# Shaping a minibinder for nuclear receptor 2C2-associated protein

The target was nuclear receptor 2C2-associated protein from Fungi incertae sedis, possibly a single domain of it.

Target sequence: MTSLLNKDCRIKVSSVLNRETTLYGKQFLTDDNEETCWNSESGTPQFIMVDFGRKVLVETIQLMFQGGFVGKTCQLLAWTDDNEFVEMMRFYPEDINPMQIFAENQRQETSRVKIIFESSTDFFGRITVYKLDILGRDV

Starting binder: DEMIEKMRAAFSLLKKYAGLKHIRVQIQTEYEDLRDYLLENPDVDSKGMIIIELYKYKDFVSEEQFNEVMALVQ

Every effect reported here, like every structure, comes from a computer prediction rather than a measurement.

## Helix 3 and the loop around target Gln66

Round 1 tried Phe60→Leu in the binder's third helix, where the phenyl ring rested against the target's Gln66. Predicted affinity was far lower, and the model could no longer place the binder reliably. Leucine is hydrophobic too, but may lack the broad, flat face needed here.

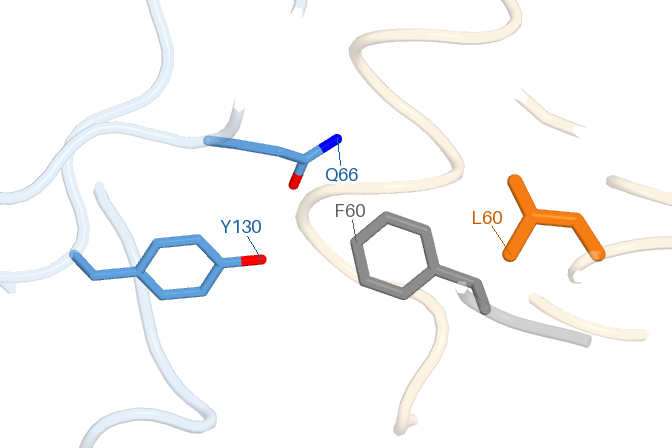
Phe60→Leu overlaid on the earlier pose near target Gln66 and Tyr130, with the old side chain in gray, the new one in orange and target residues in blue. In every panel, a dashed line is a polar contact in that particular model; the text goes by what most predictions agree on, which may be fewer bonds.

Round 2 made Lys56→Ile. This lysine lay against target Gly68 and Phe69 and formed a salt bridge with Asp122, close to the similarly charged Arg126. The mutation was predicted to destabilize the complex severely, leaving no dependable pose. A short, branched hydrocarbon cannot pair with Asp122, which probably mattered.

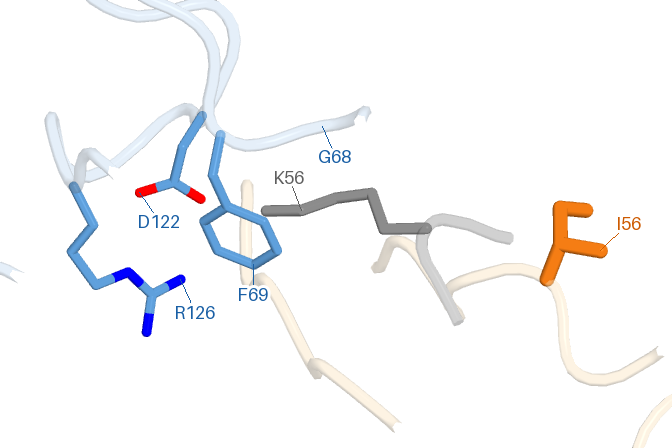
Lys56→Ile overlaid on the earlier pose, with target Gly68, Phe69, Asp122 and Arg126.

## Helix 2 and the loop before it

In round 3 came Gln26→Lys, replacing a glutamine that hydrogen-bonded to target Gln66 and Thr128 and touched Phe69. The variant outperformed the start in silico and became the running best. Lys26 lay along target Leu17, Tyr24 and Asn39, hydrogen-bonding to Asn39 and Thr128 and making a backbone hydrogen bond with Tyr24.

The binder also shifted: its Met7 and Ala10 reached the target's Gln66–Gly68 stretch, while its Lys21 and His22 lost contacts. The gain may have owed as much to this repositioning as to lysine's long stem and polar tip.

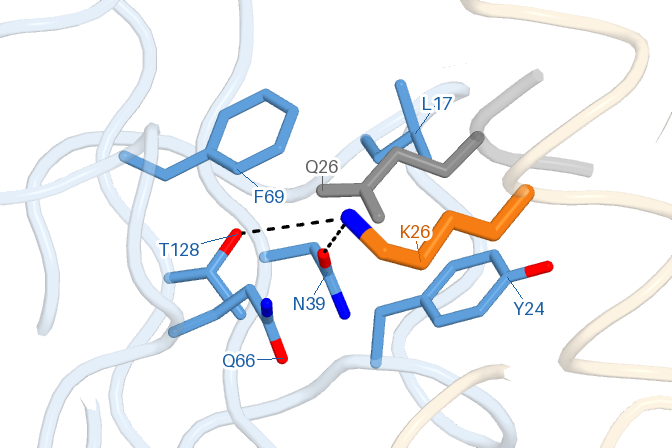
Gln26→Lys among target Leu17, Tyr24, Asn39, Gln66, Phe69 and Thr128.

Round 4 tested Asp33→Leu, at a residue that formed a salt bridge with target Arg126. Computed binding dropped sharply. Leu33 touched target Ser42, Phe124 and Arg126, but the binder sat in a different pose. Hydrophobic contact was apparently a poor substitute for a negative charge near that arginine.

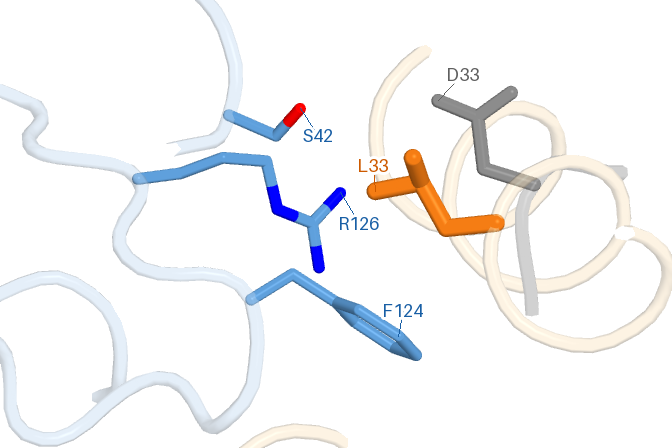
Asp33→Leu with target Ser42, Phe124 and Arg126.

Round 5 introduced Leu20→Lys in the loop before helix 2, where leucine leaned on target Glu35. By the model, this design was more likely to bind, and it took over as the running best. Lys20 still touched Glu35, as the binder's His22 now did. No salt bridge appeared, but a positive side chain plausibly suited the acidic neighbor better.

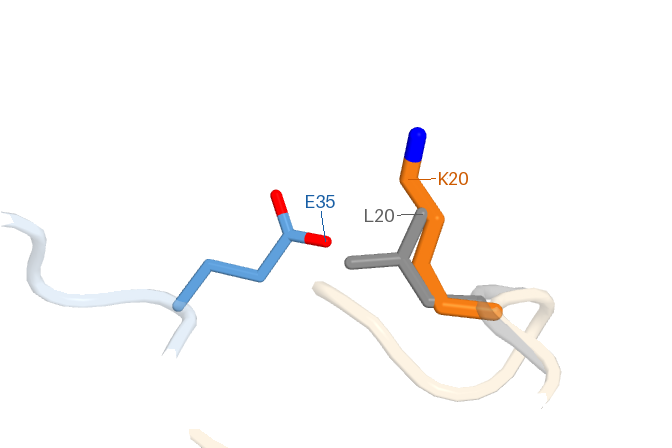
Leu20→Lys beside target Glu35.

Round 6 swapped His22→Met. The histidine contacted target Leu23, Tyr24 and Glu35, with a backbone hydrogen bond to Tyr24 and another bond to Glu35's backbone. Predicted affinity was much lower. Met22 kept only the Tyr24 interactions, and the binder shifted, pulling its Met7 and Ala10 off the target. Methionine's side chain cannot donate a hydrogen bond, which may have weakened the hold near Glu35.

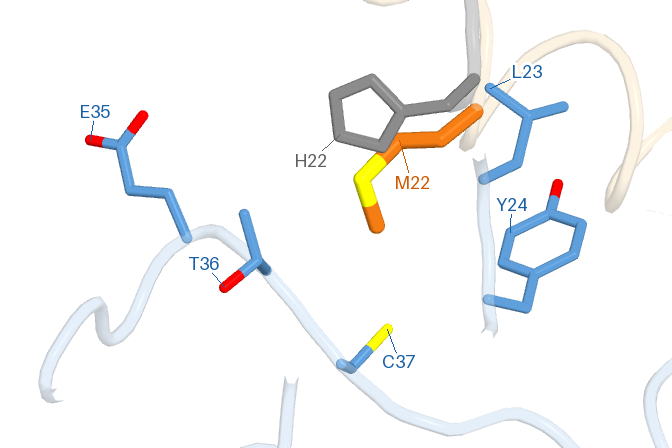
His22→Met with target Leu23, Tyr24, Glu35, Thr36 and Cys37.

## Across the binding face

Round 7 combined Val25→Phe, Lys26→Leu, Tyr37→Leu and Lys56→Leu. On the target, Val25 grazed Asn18 and Tyr24, Lys26 bonded to Asn39 and Thr128, Tyr37 rested on Phe123 and Phe124, and Lys56 paired with Asp122. The variant underperformed badly in silico, with no reliable placement. No single mutation could be blamed, though losing Lys56 echoed round 2.

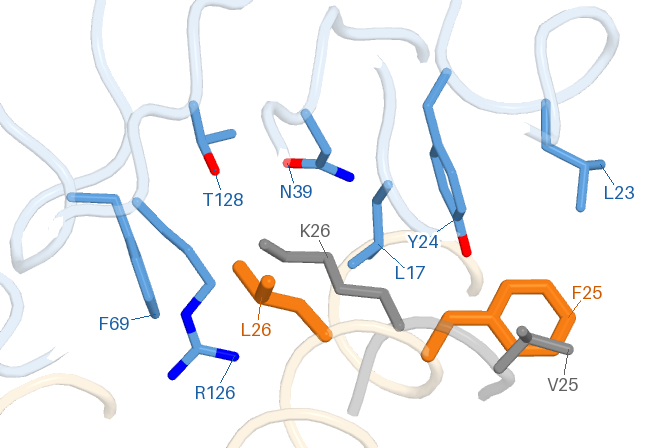
Lys26→Leu and Val25→Phe near target Leu17, Leu23, Tyr24, Asn39 and Phe69.

Round 8 brought together Tyr17→Leu, His22→Arg, Glu30→Asp and Ile50→Val. The binder's Tyr17 contacted target Glu34 and Glu35, and His22 sat by Leu23, Tyr24 and Glu35. Glu30 touched target Phe69 and Arg126, while Ile50 touched Phe123. Computed binding went up, and all four mutations were carried into the new running best.

The pose shifted, and binder positions 7, 10, 17 and 50 no longer held steady contacts. Arg22 kept the backbone bond with target Tyr24 and touched Thr36. Asp30 formed a salt bridge with target Arg126, and Lys20 gained one with Glu35. Better charge pairing is a plausible explanation, but the credit could not be divided among the mutations.

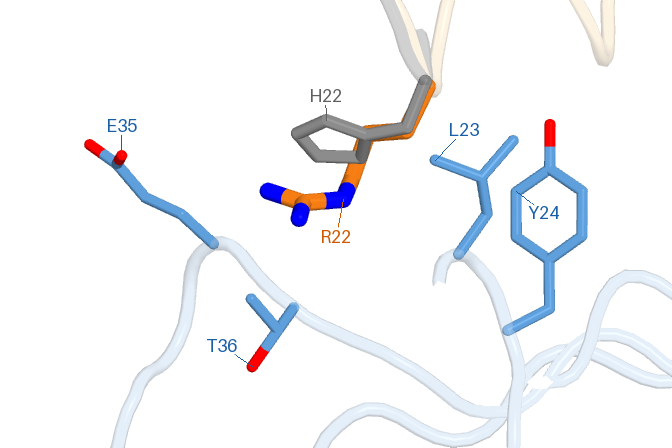
His22→Arg with target Leu23, Tyr24, Glu35 and Thr36.

Round 9 made Leu34→Ala, shortening a helix 2 side chain that lay against target Phe124. The design was far less likely to bind, by the model. Ala34 scarcely reached the ring, and although the binder's Asp33 and Met49 now touched it, they apparently could not replace leucine's hydrophobic bulk.

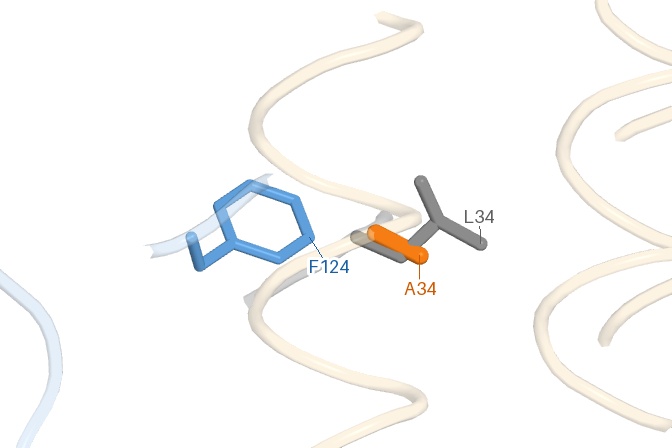
Leu34→Ala next to target Phe124.

Round 10 applied Lys20→Met, Lys26→Met, Lys56→Gln and Phe60→Ile. Lys20 and Lys56 paired with target Glu35 and Asp122, respectively; Lys26 lay among Leu17, Asn39 and Phe69; and Phe60 covered Gln66. Predicted affinity fell steeply, and no trustworthy pose emerged. The lost charges and the lost ring were all plausible causes.

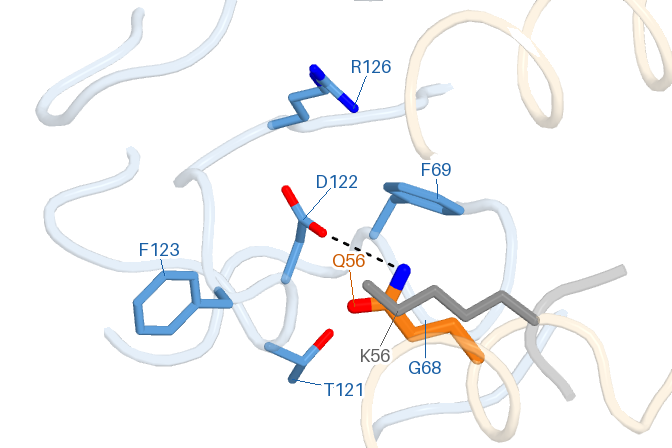
Lys56→Gln near target Gly68, Phe69, Asp122 and Arg126.

## Around target Gln66 and Tyr130

Round 11 tried Phe60→Tyr, adding a hydroxyl to the ring that rested on target Gln66. Computed binding went down, though Tyr60 kept that contact and added hydrogen bonds to target Gln66 and Tyr130. The contacts did not explain the decline; perhaps the new bonds failed to repay the cost of removing water from the hydroxyl.

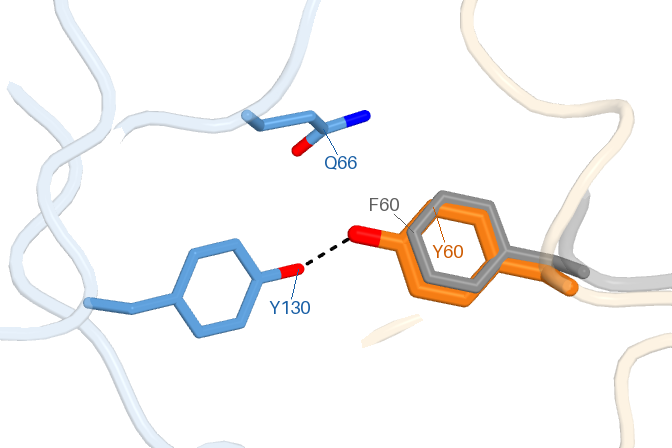
Phe60→Tyr with target Gln66 and Tyr130.

Round 12 restored a starting residue with Lys26→Gln. The lysine touched target Leu17, Asn39 and Phe69, made a backbone bond with Tyr24 and sat near Arg126's positive charge. Predicted affinity was about the same, so the running best kept Lys26.

Gln26 retained the Tyr24 and Phe69 interactions and hydrogen-bonded to target Gln66, while the binder's Arg22 reached Cys37 and Tyr130. Lysine's advantage in round 3 seemed to depend on the surrounding design.

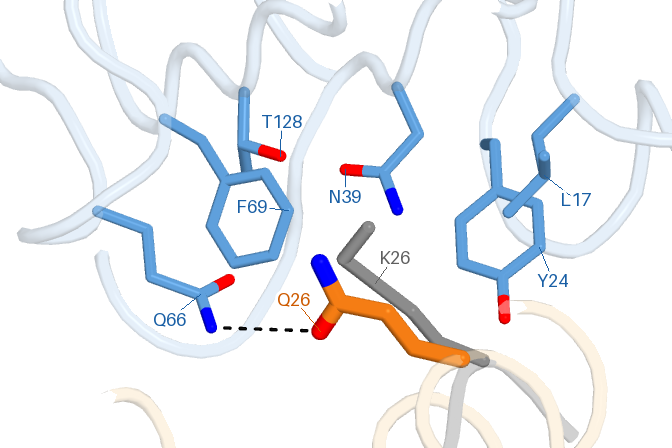
Lys26→Gln among target Leu17, Tyr24, Asn39, Gln66, Phe69 and Thr128.

Round 13 tested Arg22→Tyr, where arginine touched target Thr36 and made the backbone bond with Tyr24. This was predicted to destabilize the complex greatly. Tyr22 preserved that bond and traded Thr36 for packing and hydrogen bonding with target Tyr130. The contacts gave no clear reason for so large a loss, though arginine's charge may have helped near target Glu35.

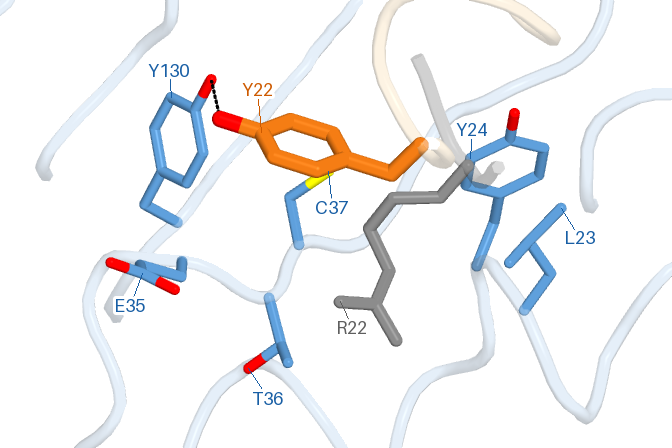
Arg22→Tyr with target Tyr24, Glu35, Thr36 and Tyr130.

## The charged contacts

Round 14 made Asp30→Pro within helix 2, at a residue paired with target Arg126. The variant underperformed the running best by a wide margin in silico. Pro30 touched Arg126 without a salt bridge, Lys20 lost target Glu35, and Lys26 lost Tyr24 and Asn39. Proline lacks a backbone NH, so a distorted helix may have spread the damage.

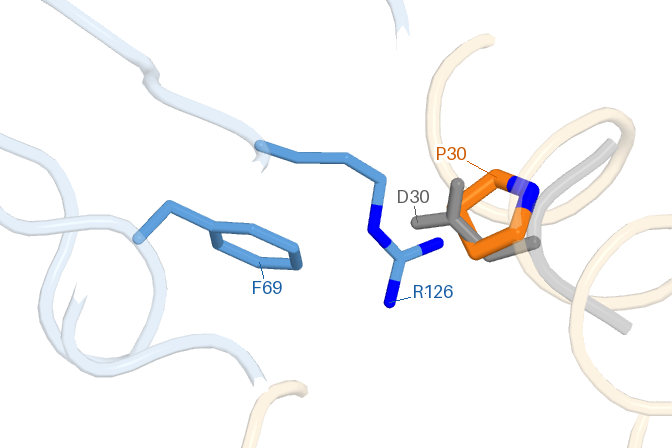
Asp30→Pro near target Phe69 and Arg126.

Round 15 bundled Arg22→Glu, Lys26→Leu, Glu53→Gln and Lys56→Ala. Arg22 and Lys26 both made backbone bonds with target Tyr24, Glu53 paired with Arg126 while lying near Asp122, and Lys56 paired with Asp122. Computed binding plunged, and the binder's position became uncertain. Broken salt bridges and a new acid near target Glu35 could each have contributed.

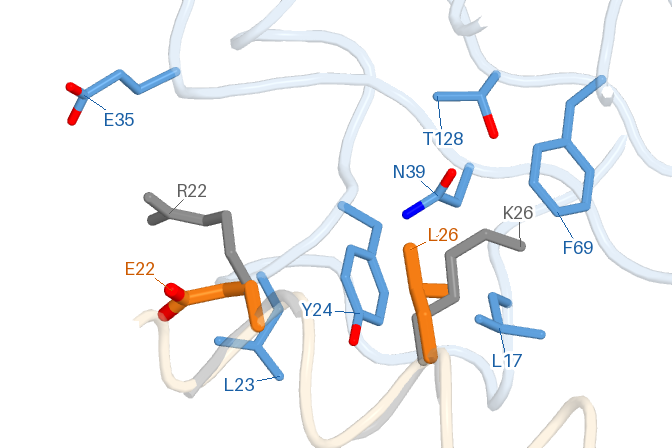
Lys26→Leu and Arg22→Glu overlaid on the earlier pose, with target Leu17, Tyr24, Glu35, Asn39 and Phe69.

In round 16, Lys20→Arg replaced the lysine paired with target Glu35. The model found the design about as likely to bind, and Lys20 stayed. Arg20 kept the salt bridge and also lay against Glu35, suggesting that charge mattered more than the shape of the tip.

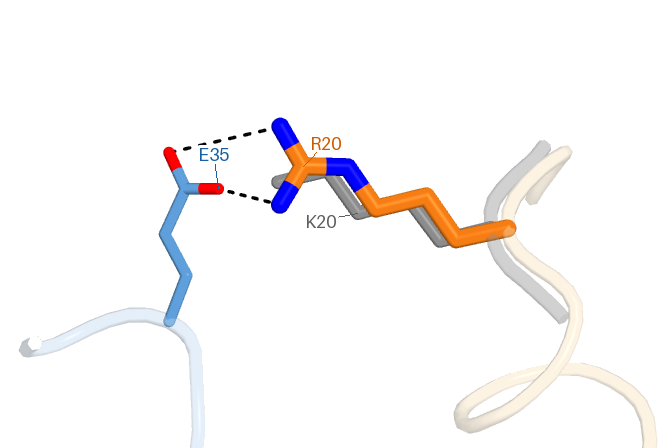
Lys20→Arg beside target Glu35.

Round 17 joined Asp30→Glu, Tyr37→His, Lys56→Gln and Tyr57→Val. Asp30 and Lys56 paired with target Arg126 and Asp122, respectively, while Tyr37 rested on Phe123 and Phe124 and Tyr57 on Phe69. Predicted affinity was far lower, and the model offered no convincing arrangement. Reduced aromatic packing may have compounded the loss of Lys56, but neither was isolated here.

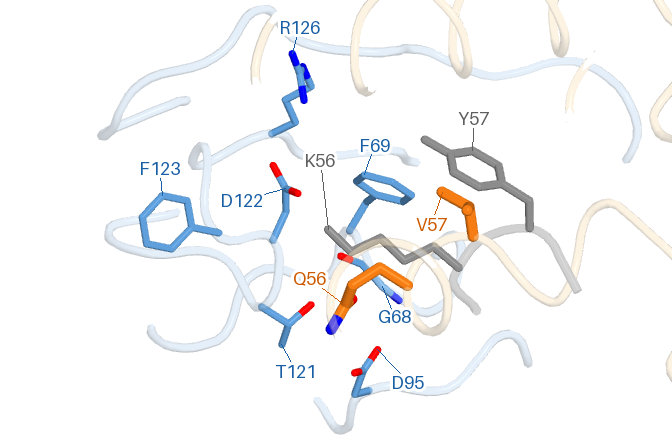
Lys56→Gln and Tyr57→Val near target Gly68, Phe69, Asp122, Phe123 and Arg126.

Round 18 made Lys56→Asp, reversing the charge of the residue that lay on target Gly68 and Phe69 and paired with Asp122. Computed binding went down drastically, with no credible pose. Aspartate would be expected to repel Asp122 and offers little surface for Phe69. Every replacement of Lys56 had removed its positive charge, and all had fared poorly.

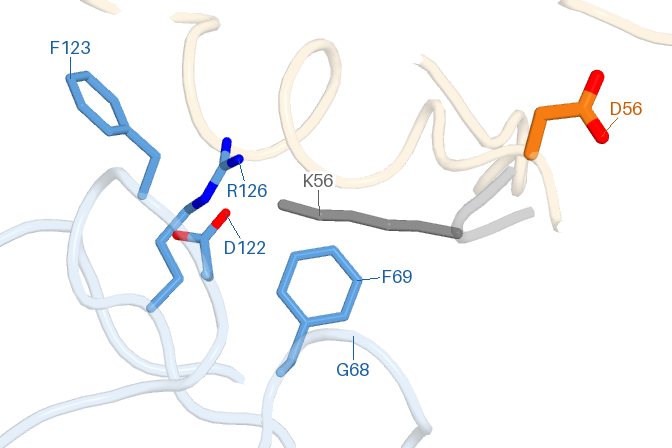
Lys56→Asp overlaid on the earlier pose, with target Gly68, Phe69, Asp122, Phe123 and Arg126.

## What this target wants from a binder

The best design overall came from round 8, carrying Tyr17→Leu, Leu20→Lys, His22→Arg, Gln26→Lys, Glu30→Asp and Ile50→Val. It far outperformed the start in silico, and its interface was predicted with confidence.

Best binder: DEMIEKMRAAFSLLKKLAGKKRIRVKIQTDYEDLRDYLLENPDVDSKGMVIIELYKYKDFVSEEQFNEVMALVQ

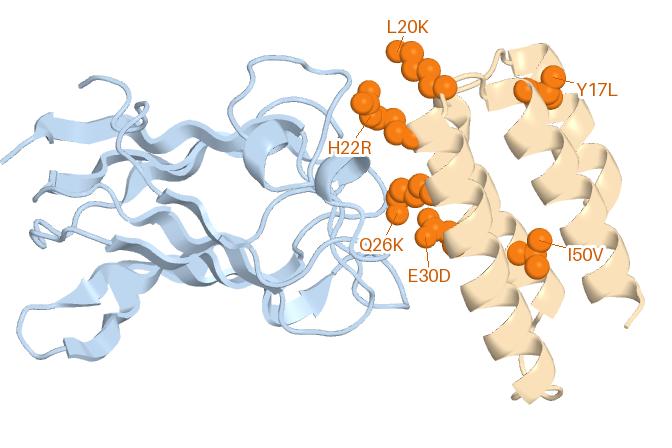
The final complex, with the target in pale blue, the binder in pale orange and side chains that differ from the start as orange spheres.

The predictions favor matched charges: binder Lys56 against target Asp122, lysine or arginine at position 20 against Glu35, and acidic residues near Arg126. Asp30 and Glu53 supplied those acids in the best design, and Asp33 mattered in an earlier pose. Near target Tyr24, the best design used Arg22, while position 26 accepted either lysine or glutamine.

They also favor substantial hydrophobic side chains, notably binder Leu34 on target Phe124 and Phe60 on Gln66. The binder's Tyr37, Met49 and Tyr57 covered target Phe123, Phe124 and Phe69, though none was tested alone.

The model argues against removing the charge at binder position 56, shrinking Leu34, placing proline at 30, using methionine or tyrosine at 22, and swapping Phe60 for leucine or tyrosine. Extra hydrogen bonds were no guarantee of higher predicted affinity.